Student: The target is kinesin light chain from Bdelloidea: MGDYSKALEFYEKAHKIREKALPSNHPDLAQSYNNIGAVYDNMGDYSKALEFYEKSLKIRGKALPPNHPDLAGSYNNIGTTYFGKGDYSKALSFLEKALSIWQKSLPPNHPNIKTVTNSIDYVKKKM

The starting antibody Fv is: VH: QVQLVQSGAEVKKPGASVKVSCKASGYTSSTYQVHWVRQAPGQGLEWMGWINTDDDKTNFAQIFQGRVTLTRDTSISTAYMDLNRLKSDDTAVYYCARLKNKLKYMPVIEHFVWGAGTTVTVSS VL: DIQMTQSPSSLSASVGDRVTITCQASQDVKGLLNWYQQQPGKAPKLLIYDESSLQTGVPSRFSGSGSGTDFTFTISSLQPEDIGTYYCQQVGKIYTFGGGTKLEIK

In silico complex, binder last:
């Protein structure tokens, strides 16, 4: 299980510092939201994971170019969280968005492309 | 880390209904899929259905469609299985199981955390 | 619903024997087939996932093979602790167990 309450405490403290020091649309704030989302995702709290991943995506969507690999990371995280919730249609939609971006921004043999391709194939099998 | 604590044994007559509870402990705020599986004496495992605890979406084995209702109370982290129009061949141990399933780690491995079971006896 | 036909329903074998259990699905399981062991009084334990992949911590004497609709589970050299009931399970929109195979030691 790991100590998710300690990890959450750590990331929430770091987040509060960044909120005070950074503009509300700063990319480091988006990374902070993503880190909190990942802790909730590992805990199996997919509703809270989605809340924080979507906050991260909103910042990244405004701050980054459309093909930036971090946008694909956000889509992948949202997609894997929808899979955990059992919403395979939304999971597939977001994973395909991630694949599309990574195919344009990363080398063809990049581990992210392989991983998300395998995820898409598995989700399709569950549908 | 998560434990599933099920309600106690039930004795019912044919035609009655039974409600079995499954309480998750160890983490109080969780979105997960709860499965229900039964095992009649000397028989194999029989999957009944699942419920998503986030949106209450359900899916059932065809033979239980119309007889089983799956519900949840998020305030107490508890899932429920209601089986109506009981027959003697519904005598079984009824298990809840929480599905732990992540795409993030390939290959995907579907892990269940199982409750200890609830014996339901249907006799005339 | 996908139907899973498992055979034999029971099996008696000696320590050291090769044990084979089969499952047949009524339609393609798309690679989503698991094997479980259930010992008396215990919850089922996952042994094999995705038709042939060995779960961590499971001894290598256990194996799975097959594809599509026809699957085989094998214990290469039966050990006393392998007693129990074995189940195949299709894993998809719904979750269908085979009827089980009760394995006894002579």
């Amino acid at each position: 299980m790991g100590d998710y309450s300690k990890a959450l405490e750590f990331y929430e403290k770091a987040h509060k510092i960044r909120e005070k020091a950074l503009p509300s649309n700063h990319p480091d704030l988006a990374q902070s939201y993503n880190n909190i989302g990942a802790v909730y995702d590992n805990m199996g709290d997919y509703s809270k994971a989605l809340e924080f991943y979507e906050k991260s995506l909103k910042i990244r969507g405004k701050a980054l170019p459309p093909n930036h690999p971090d946008l694909a990371g956000s889509y992948n995280n949202i997609g894997t969280t929808y899979f955990g919730k059992g919403d395979y249609s939304k999971a597939l939609s977001f994973l395909e968005k991630a694949l599309s971006i990574w195919q344009k921004s990363l080398p063809p043999n990049h581990p992210n492309i392989k991983t998300v391709t395998n995820s898409i194939d598995y989700v399709k099998k569950k549908m | 880390q998560v434990q599933l604590v099920q309600s106690g044994a039930e004795v019912k007559k044919p035609g009655a209904s039974v409600k079995v509870s499954c309480k998750a402990s160890g983490y109080t705020s969780s979105t997960y899929q709860v499965h229900w599986v039964r095992q009649a004496p000397g028989q194999g495992l029989e999957w009944m259905g699942w419920i998503n605890t986030d949106d209450d979406k359900t899916n059932f084995a065809q033979i239980f469609q119309g007889r089983v209702t799956l519900t949840r109370d998020t305030s107490i982290s508890t899932a429920y299985m209601d089986l109506n129009r009981l027959k003697s061949d519904d005598t079984a141990v009824y298990y809840c199981a929480r599905l732990k399933n992540k795409l993030k780690y390939m290959p995907v491995i579907e892990h269940f955390v199982w409750g200890a079971g609830t014996t339901v006896t249907v006799s005339s | 619903d996908i139907q899973m036909t498992q055979s034999p329903s029971s099996l008696s074998a000696s320590v050291g024997d090769r044990v084979t259990i089969t499952c047949q699905a009524s339609q393609d399981v798309k690679g989503l087939l698991n094997w479980y062991q259930q010992q008396p009084g215990k919850a089922p334990k996952l042994l094999i996932y995705d038709e042939s992949s060995l779960q961590t911590g499971v001894p290598s004497r256990f194996s799975g093979s097959g594809s599509g609709t026809d699957f085989t589970f094998t214990i290469s050299s039966l050990q006393p602790e392998d007693i129990g009931t074995y189940y195949c399970q299709q894993v998809g929109k719904i979750y269908t167990f085979g009827g089980g195979t009760k394995l006894e030691i002579k």

Tutor: None of these binders has been made or tested; structures and binding effects alike are predictions.

Student: Numbering sequentially along each chain, tell me what VL Val91Gln does to affinity for the target.

Tutor: It leaves predicted affinity about unchanged. Valine, in CDR-L3, only grazes target Lys126, while glutamine hydrogen-bonds to it through the binder's backbone. That bond brings no evident benefit, so the starting design remains the incumbent, the best so far, on which each step builds.

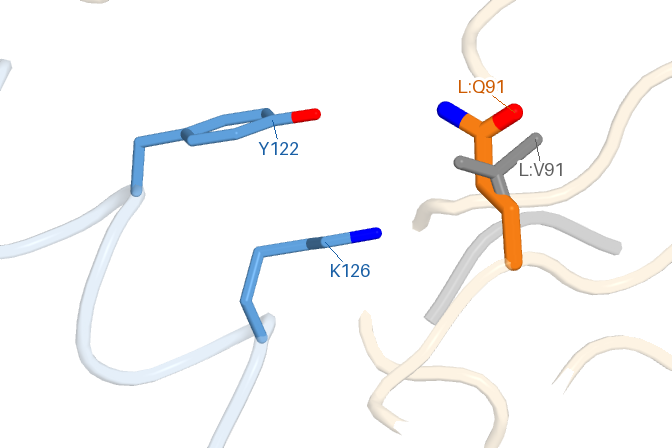
VL Val91Gln beside target Tyr122 and Lys126, with the old side chain gray, the new one orange and target residues blue. Only one of the repeated predictions is pictured each time, with dashes for its possible hydrogen bonds; the text goes by what most predictions agree on, which may be fewer bonds.

Student: Is VH Tyr105Thr a neutral change as far as binding goes?

Tutor: Yes, it is predicted to be neutral. This CDR-H3 tyrosine merely brushes target Asn42, and the smaller threonine makes no lasting contact. There seems to be little to lose, and the incumbent stays.

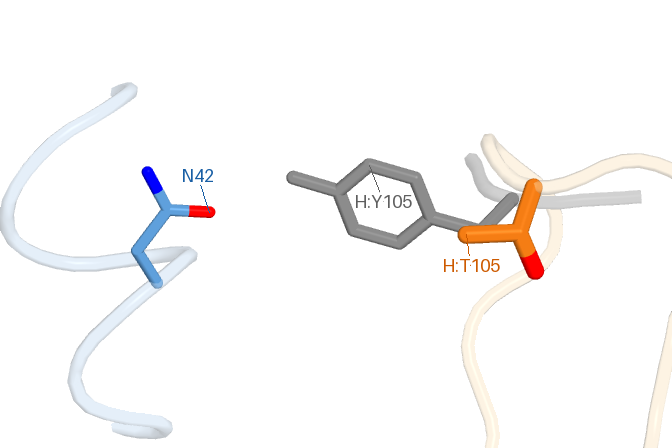
VH Tyr105Thr near target Asn42.

Student: State how VH Ser29Asn, Asp54Arg and Leu103Gln together alter the interaction with the target.

Tutor: The predicted interaction is diminished, so all are dropped. In the incumbent, VH Ser29 hydrogen-bonds to target Asp45, and VH Asp54 bonds to target Ser47 and forms a salt bridge with Lys85. VH Leu103 nestles against target Thr80, Phe83, Ser119, Tyr122 and Val123. The variant cannot be placed reliably. Arginine near a lysine, or a polar amide on a largely hydrophobic patch, could hurt, but no single substitution can be blamed.

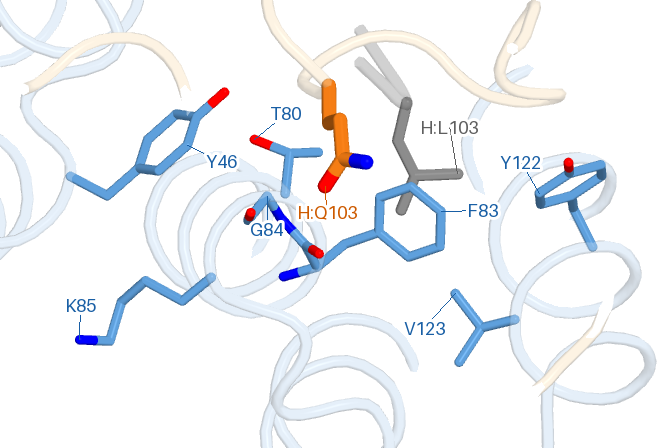
VH Leu103Gln, laid onto the earlier design's pose, with target residues including Thr80, Phe83, Tyr122 and Val123.

Student: What does VL Leu32Phe do to affinity?

Tutor: It lowers predicted affinity, so leucine stays. This CDR-L1 residue rests against target Tyr122, Lys125 and Lys126, whereas with phenylalanine the binding arrangement is uncertain. A rigid, larger ring may fit that surface less well.

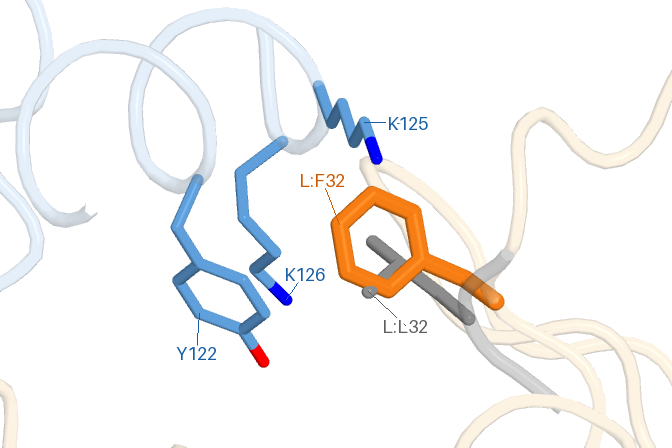
VL Leu32Phe with target Tyr122, Lys125 and Lys126.

Student: Is VH Asp54Ala neutral for binding?

Tutor: Yes, about neutral as modelled. The CDR-H2 aspartate's hydrogen bond to target Ser47 and salt bridge with Lys85 give way to a faint touch on that lysine. Perhaps those bonds only just repay the cost of taking charged groups out of water. The incumbent keeps aspartate.

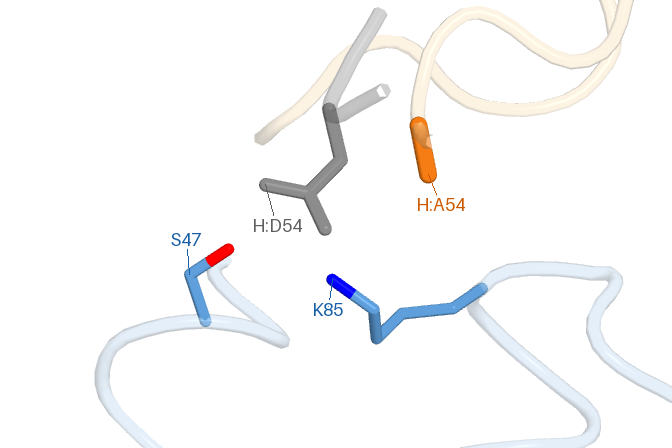
VH Asp54Ala with target Ser47 and Lys85.

Student: State how the VL Tyr95Phe substitution alters the interaction.

Tutor: It leaves the computed interaction essentially unaltered. Removing the hydroxyl in CDR-L3 removes a hydrogen bond to target Lys126, which the ring now scarcely reaches. VH Glu110 meanwhile settles against target Tyr122 and Lys126, possibly compensating. Tyrosine is retained.

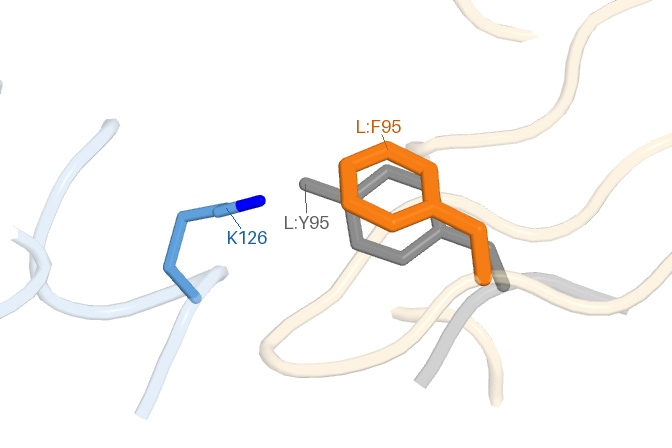
VL Tyr95Phe beside target Lys126.

Student: Tell me what VH Asn101Gln does to affinity.

Tutor: It raises predicted affinity and joins the incumbent. Asparagine, in CDR-H3, simply leans on target Phe83. Glutamine lies against both Phe83 and Tyr88 of the target, hydrogen-bonding to the former's backbone and to the latter. Its extra methylene probably brings the amide within reach of these partners.

Elsewhere, VH Asn52 moves its hydrogen bond from the backbone of target Lys85 to that of Gly86. The gain comes despite VH Asp54 losing its bond to target Ser47, VL Leu32 leaving target Lys126, and VH Asp55 nearing the like-charged target Asp87.

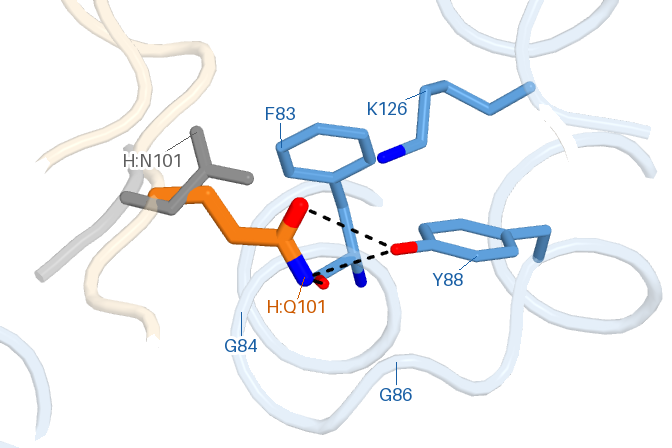
VH Asn101Gln with target Phe83, Gly84, Gly86 and Tyr88.

Student: On this incumbent, is VL Leu32Phe a neutral change?

Tutor: No, it is predicted to be detrimental, and is discarded. Either side chain contacts target Tyr122 and Lys125, but with phenylalanine, packing is lost between VH Ser29 and target Asp45, and between VH Asp54 and target Lys85. The bulkier ring may shift how the whole Fv sits.

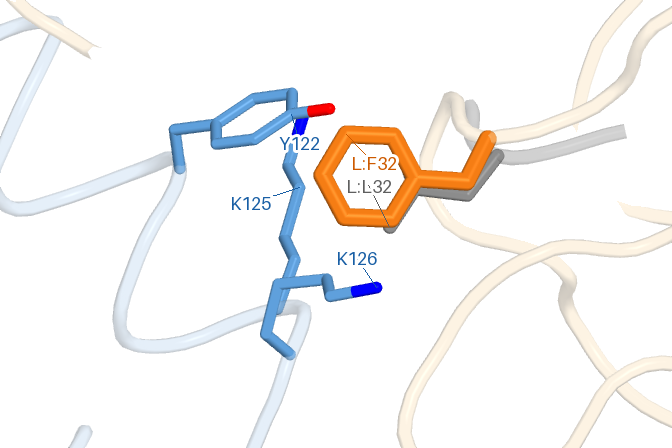
VL Leu32Phe beside target Tyr122, Lys125 and Lys126.

Student: How does VH Thr31Asp alter the interaction?

Tutor: The modelled interaction is enhanced, and this becomes the incumbent. Threonine, in CDR-H1, only skims target Gly44, Tyr46, Ser47 and Lys85. Aspartate hydrogen-bonds to that serine and lies against the lysine in a salt bridge, while VH Tyr27 gains contact with target Asp45. A carboxylate suits a hydroxyl donor beside a positive charge. Since VH Asp54 seems dispensable with the same partners in the starting design, placement probably matters as well as charge.

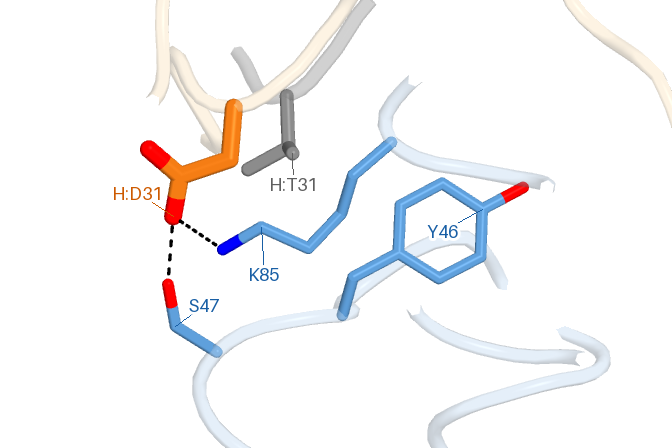
VH Thr31Asp with target Tyr46, Ser47 and Lys85.

Student: Tell me what VH Leu103Phe does to affinity.

Tutor: It lowers expected affinity, so leucine remains. Both CDR-H3 side chains cover target Thr80, Phe83, Ser119, Tyr122 and Val123. The losses lie elsewhere: VH Tyr27 gives up its hydrogen bond and packing with target Asp45, and VH Met106 parts from target Asn118. In this version of the loop, accommodating the ring may disturb other contacts.

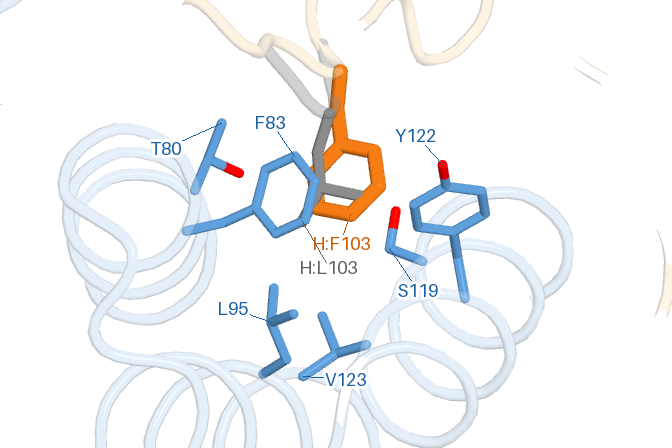
VH Leu103Phe among target Thr80, Phe83, Leu95, Ser119, Tyr122 and Val123.

Student: Is VH Gln33Leu neutral as far as binding goes?

Tutor: Yes, predicted binding hardly moves. Glutamine, in CDR-H1, lightly touches target Lys85, Gly86 and Tyr88, and leucine sits more closely on that glycine. VH Asn52 regains its bond to the backbone of target Lys85, but VH Tyr27 loses hold of target Asp45, and VH Asp31 its packing against target Lys85. These shifts may cancel, and glutamine stays.

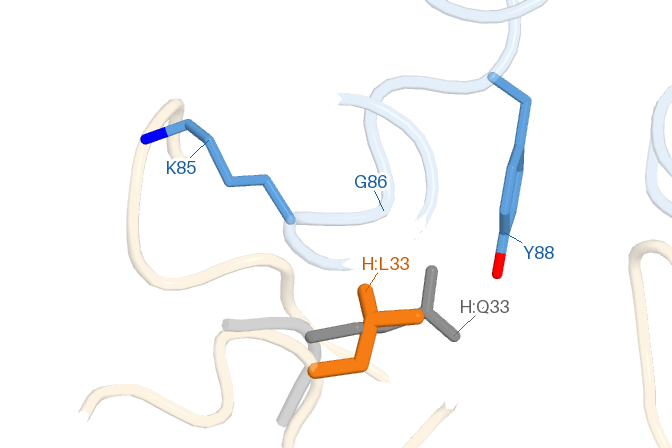
VH Gln33Leu with target Lys85, Gly86 and Tyr88.

Student: State how VH Pro107Thr, VH Glu110Ile and VL Val91Ser together alter the interaction.

Tutor: The predicted interaction is enhanced, and all three enter the incumbent. At VH 107, proline has no stable contact, while threonine grazes target Asn118. At VH 110, a salt bridge with target Lys126 gives way to a light touch on target Tyr122. VL 91 exchanges packing against that lysine for a hydrogen bond from its own backbone.

Nearby, VH Lys102 bonds to target Asn42 instead of the backbone of Asp41. VH Asp31 meets target Tyr46 and VH Tyr105 meets target Thr115, though VH Leu103 leaves target Tyr122. CDR-H3 may be settling differently, but this step cannot apportion the credit.

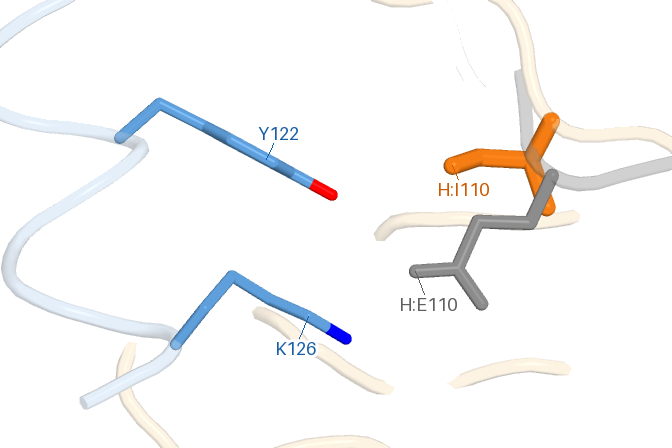
VH Glu110Ile with target Tyr122 and Lys126.

Student: What does VH Tyr32Gly do to affinity?

Tutor: It leaves computed affinity about the same. The CDR-H1 tyrosine has only marginal contact with target Lys85, as glycine does with target Gly84 and Lys85, so the ring apparently adds little. Packing slips at target Met43 and Gly86 but returns between VL Leu32 and target Lys126. The incumbent stands.

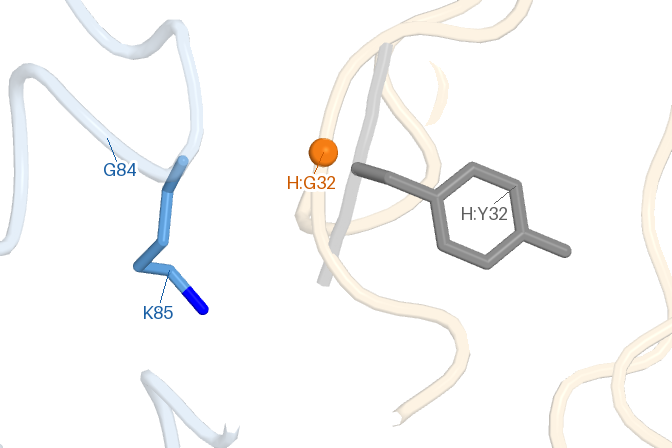
VH Tyr32Gly near target Gly84 and Lys85.

Student: Is the combination of VH Asn52Arg, Tyr105Pro and Met106Gly neutral?

Tutor: Yes, neutral by prediction, and it is not carried forward. Arginine preserves asparagine's contacts with target Gly86 and extends to Asp87. Proline rests on target Thr115, as tyrosine does. Glycine forfeits methionine's contacts with target Lys114 and Asn118. Gains may offset losses, or each change may matter little.

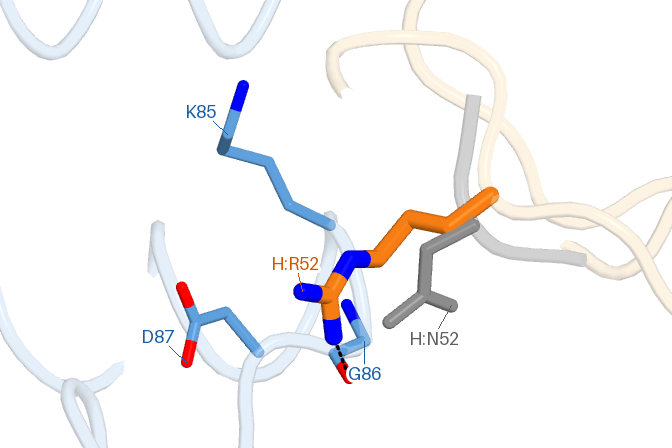
VH Asn52Arg with target Lys85, Gly86 and Asp87.

Student: State how VL Asp50Glu alters the interaction.

Tutor: The modelled interaction is much the same, so aspartate stays. Either acid in CDR-L2 lies against target Tyr122 and hydrogen-bonds to it, suggesting that the extra length is tolerated. VH Asp31 loses contact with target Tyr46 and the backbone of Ser47 at no apparent cost.

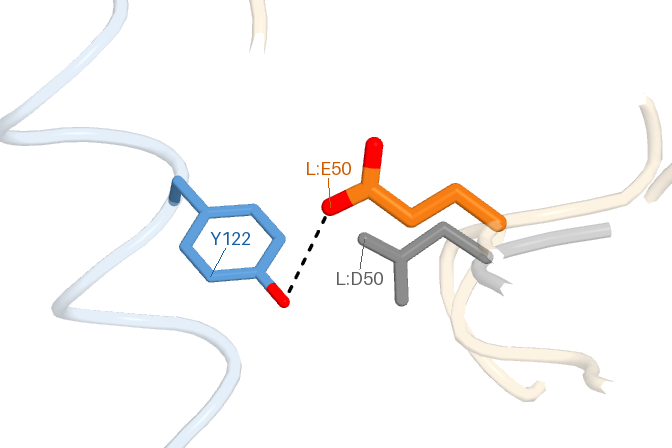
VL Asp50Glu beside target Tyr122.

Student: Tell me what VH Leu103Phe, Tyr105Val and Ile110Val together do to affinity.

Tutor: They leave predicted affinity roughly unchanged, and the incumbent holds. Phenylalanine keeps leucine's contacts with target Thr80, Phe83 and Ser119 and adds Tyr122 and Val123. Valine at VH 105 loosens the contact with target Thr115, and either residue at VH 110 just skims target Tyr122. Phenylalanine alone is unfavorable in an earlier step, so its effect probably depends on the surrounding loop.

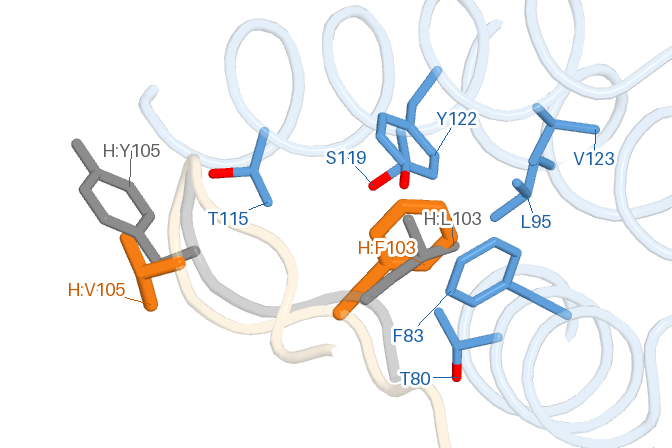
VH Leu103Phe and Tyr105Val with target Thr80, Phe83, Thr115, Ser119, Tyr122 and Val123.

Student: Which design is best overall?

Tutor: The one carrying VH Thr31Asp, Asn101Gln, Pro107Thr and Glu110Ile with VL Val91Ser. It is predicted to be far better than the start, with a confidently modelled interface.

Its sequence is: VH: QVQLVQSGAEVKKPGASVKVSCKASGYTSSDYQVHWVRQAPGQGLEWMGWINTDDDKTNFAQIFQGRVTLTRDTSISTAYMDLNRLKSDDTAVYYCARLKQKLKYMTVIIHFVWGAGTTVTVSS VL: DIQMTQSPSSLSASVGDRVTITCQASQDVKGLLNWYQQQPGKAPKLLIYDESSLQTGVPSRFSGSGSGTDFTFTISSLQPEDIGTYYCQQSGKIYTFGGGTKLEIK

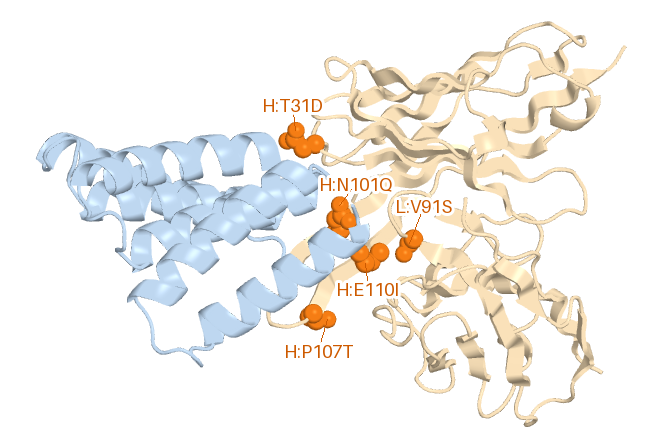
The whole final complex, with the target pale blue, the binder pale orange and side chains that differ from the start as orange spheres.

Student: What does this target want from a binder?

Tutor: The predictions most clearly favor well-placed polar groups: glutamine at VH 101, reaching target Tyr88 and the Phe83 backbone, and aspartate at VH 31, pairing with target Ser47 and Lys85. They also favor VH Thr107, VH Ile110 and VL Ser91 as a set.

For packing, they favor keeping leucine at VH 103, on the patch around target Phe83, and at VL 32, against target Tyr122 and Lys125. VH Lys102 pairs with target Asp41 and VH Val108 covers target Phe83 and Tyr122, though no step probes either.

They argue against phenylalanine at VL 32, and against combining VH Asn29, Arg54 and Gln103. Phenylalanine at VH 103 at best breaks even, in company with other substitutions. Polar contacts from VH 54 and VL 95 each look dispensable in the starting design, so the predictions reward where a bond sits and how a side chain fits more than added bonds or bulk.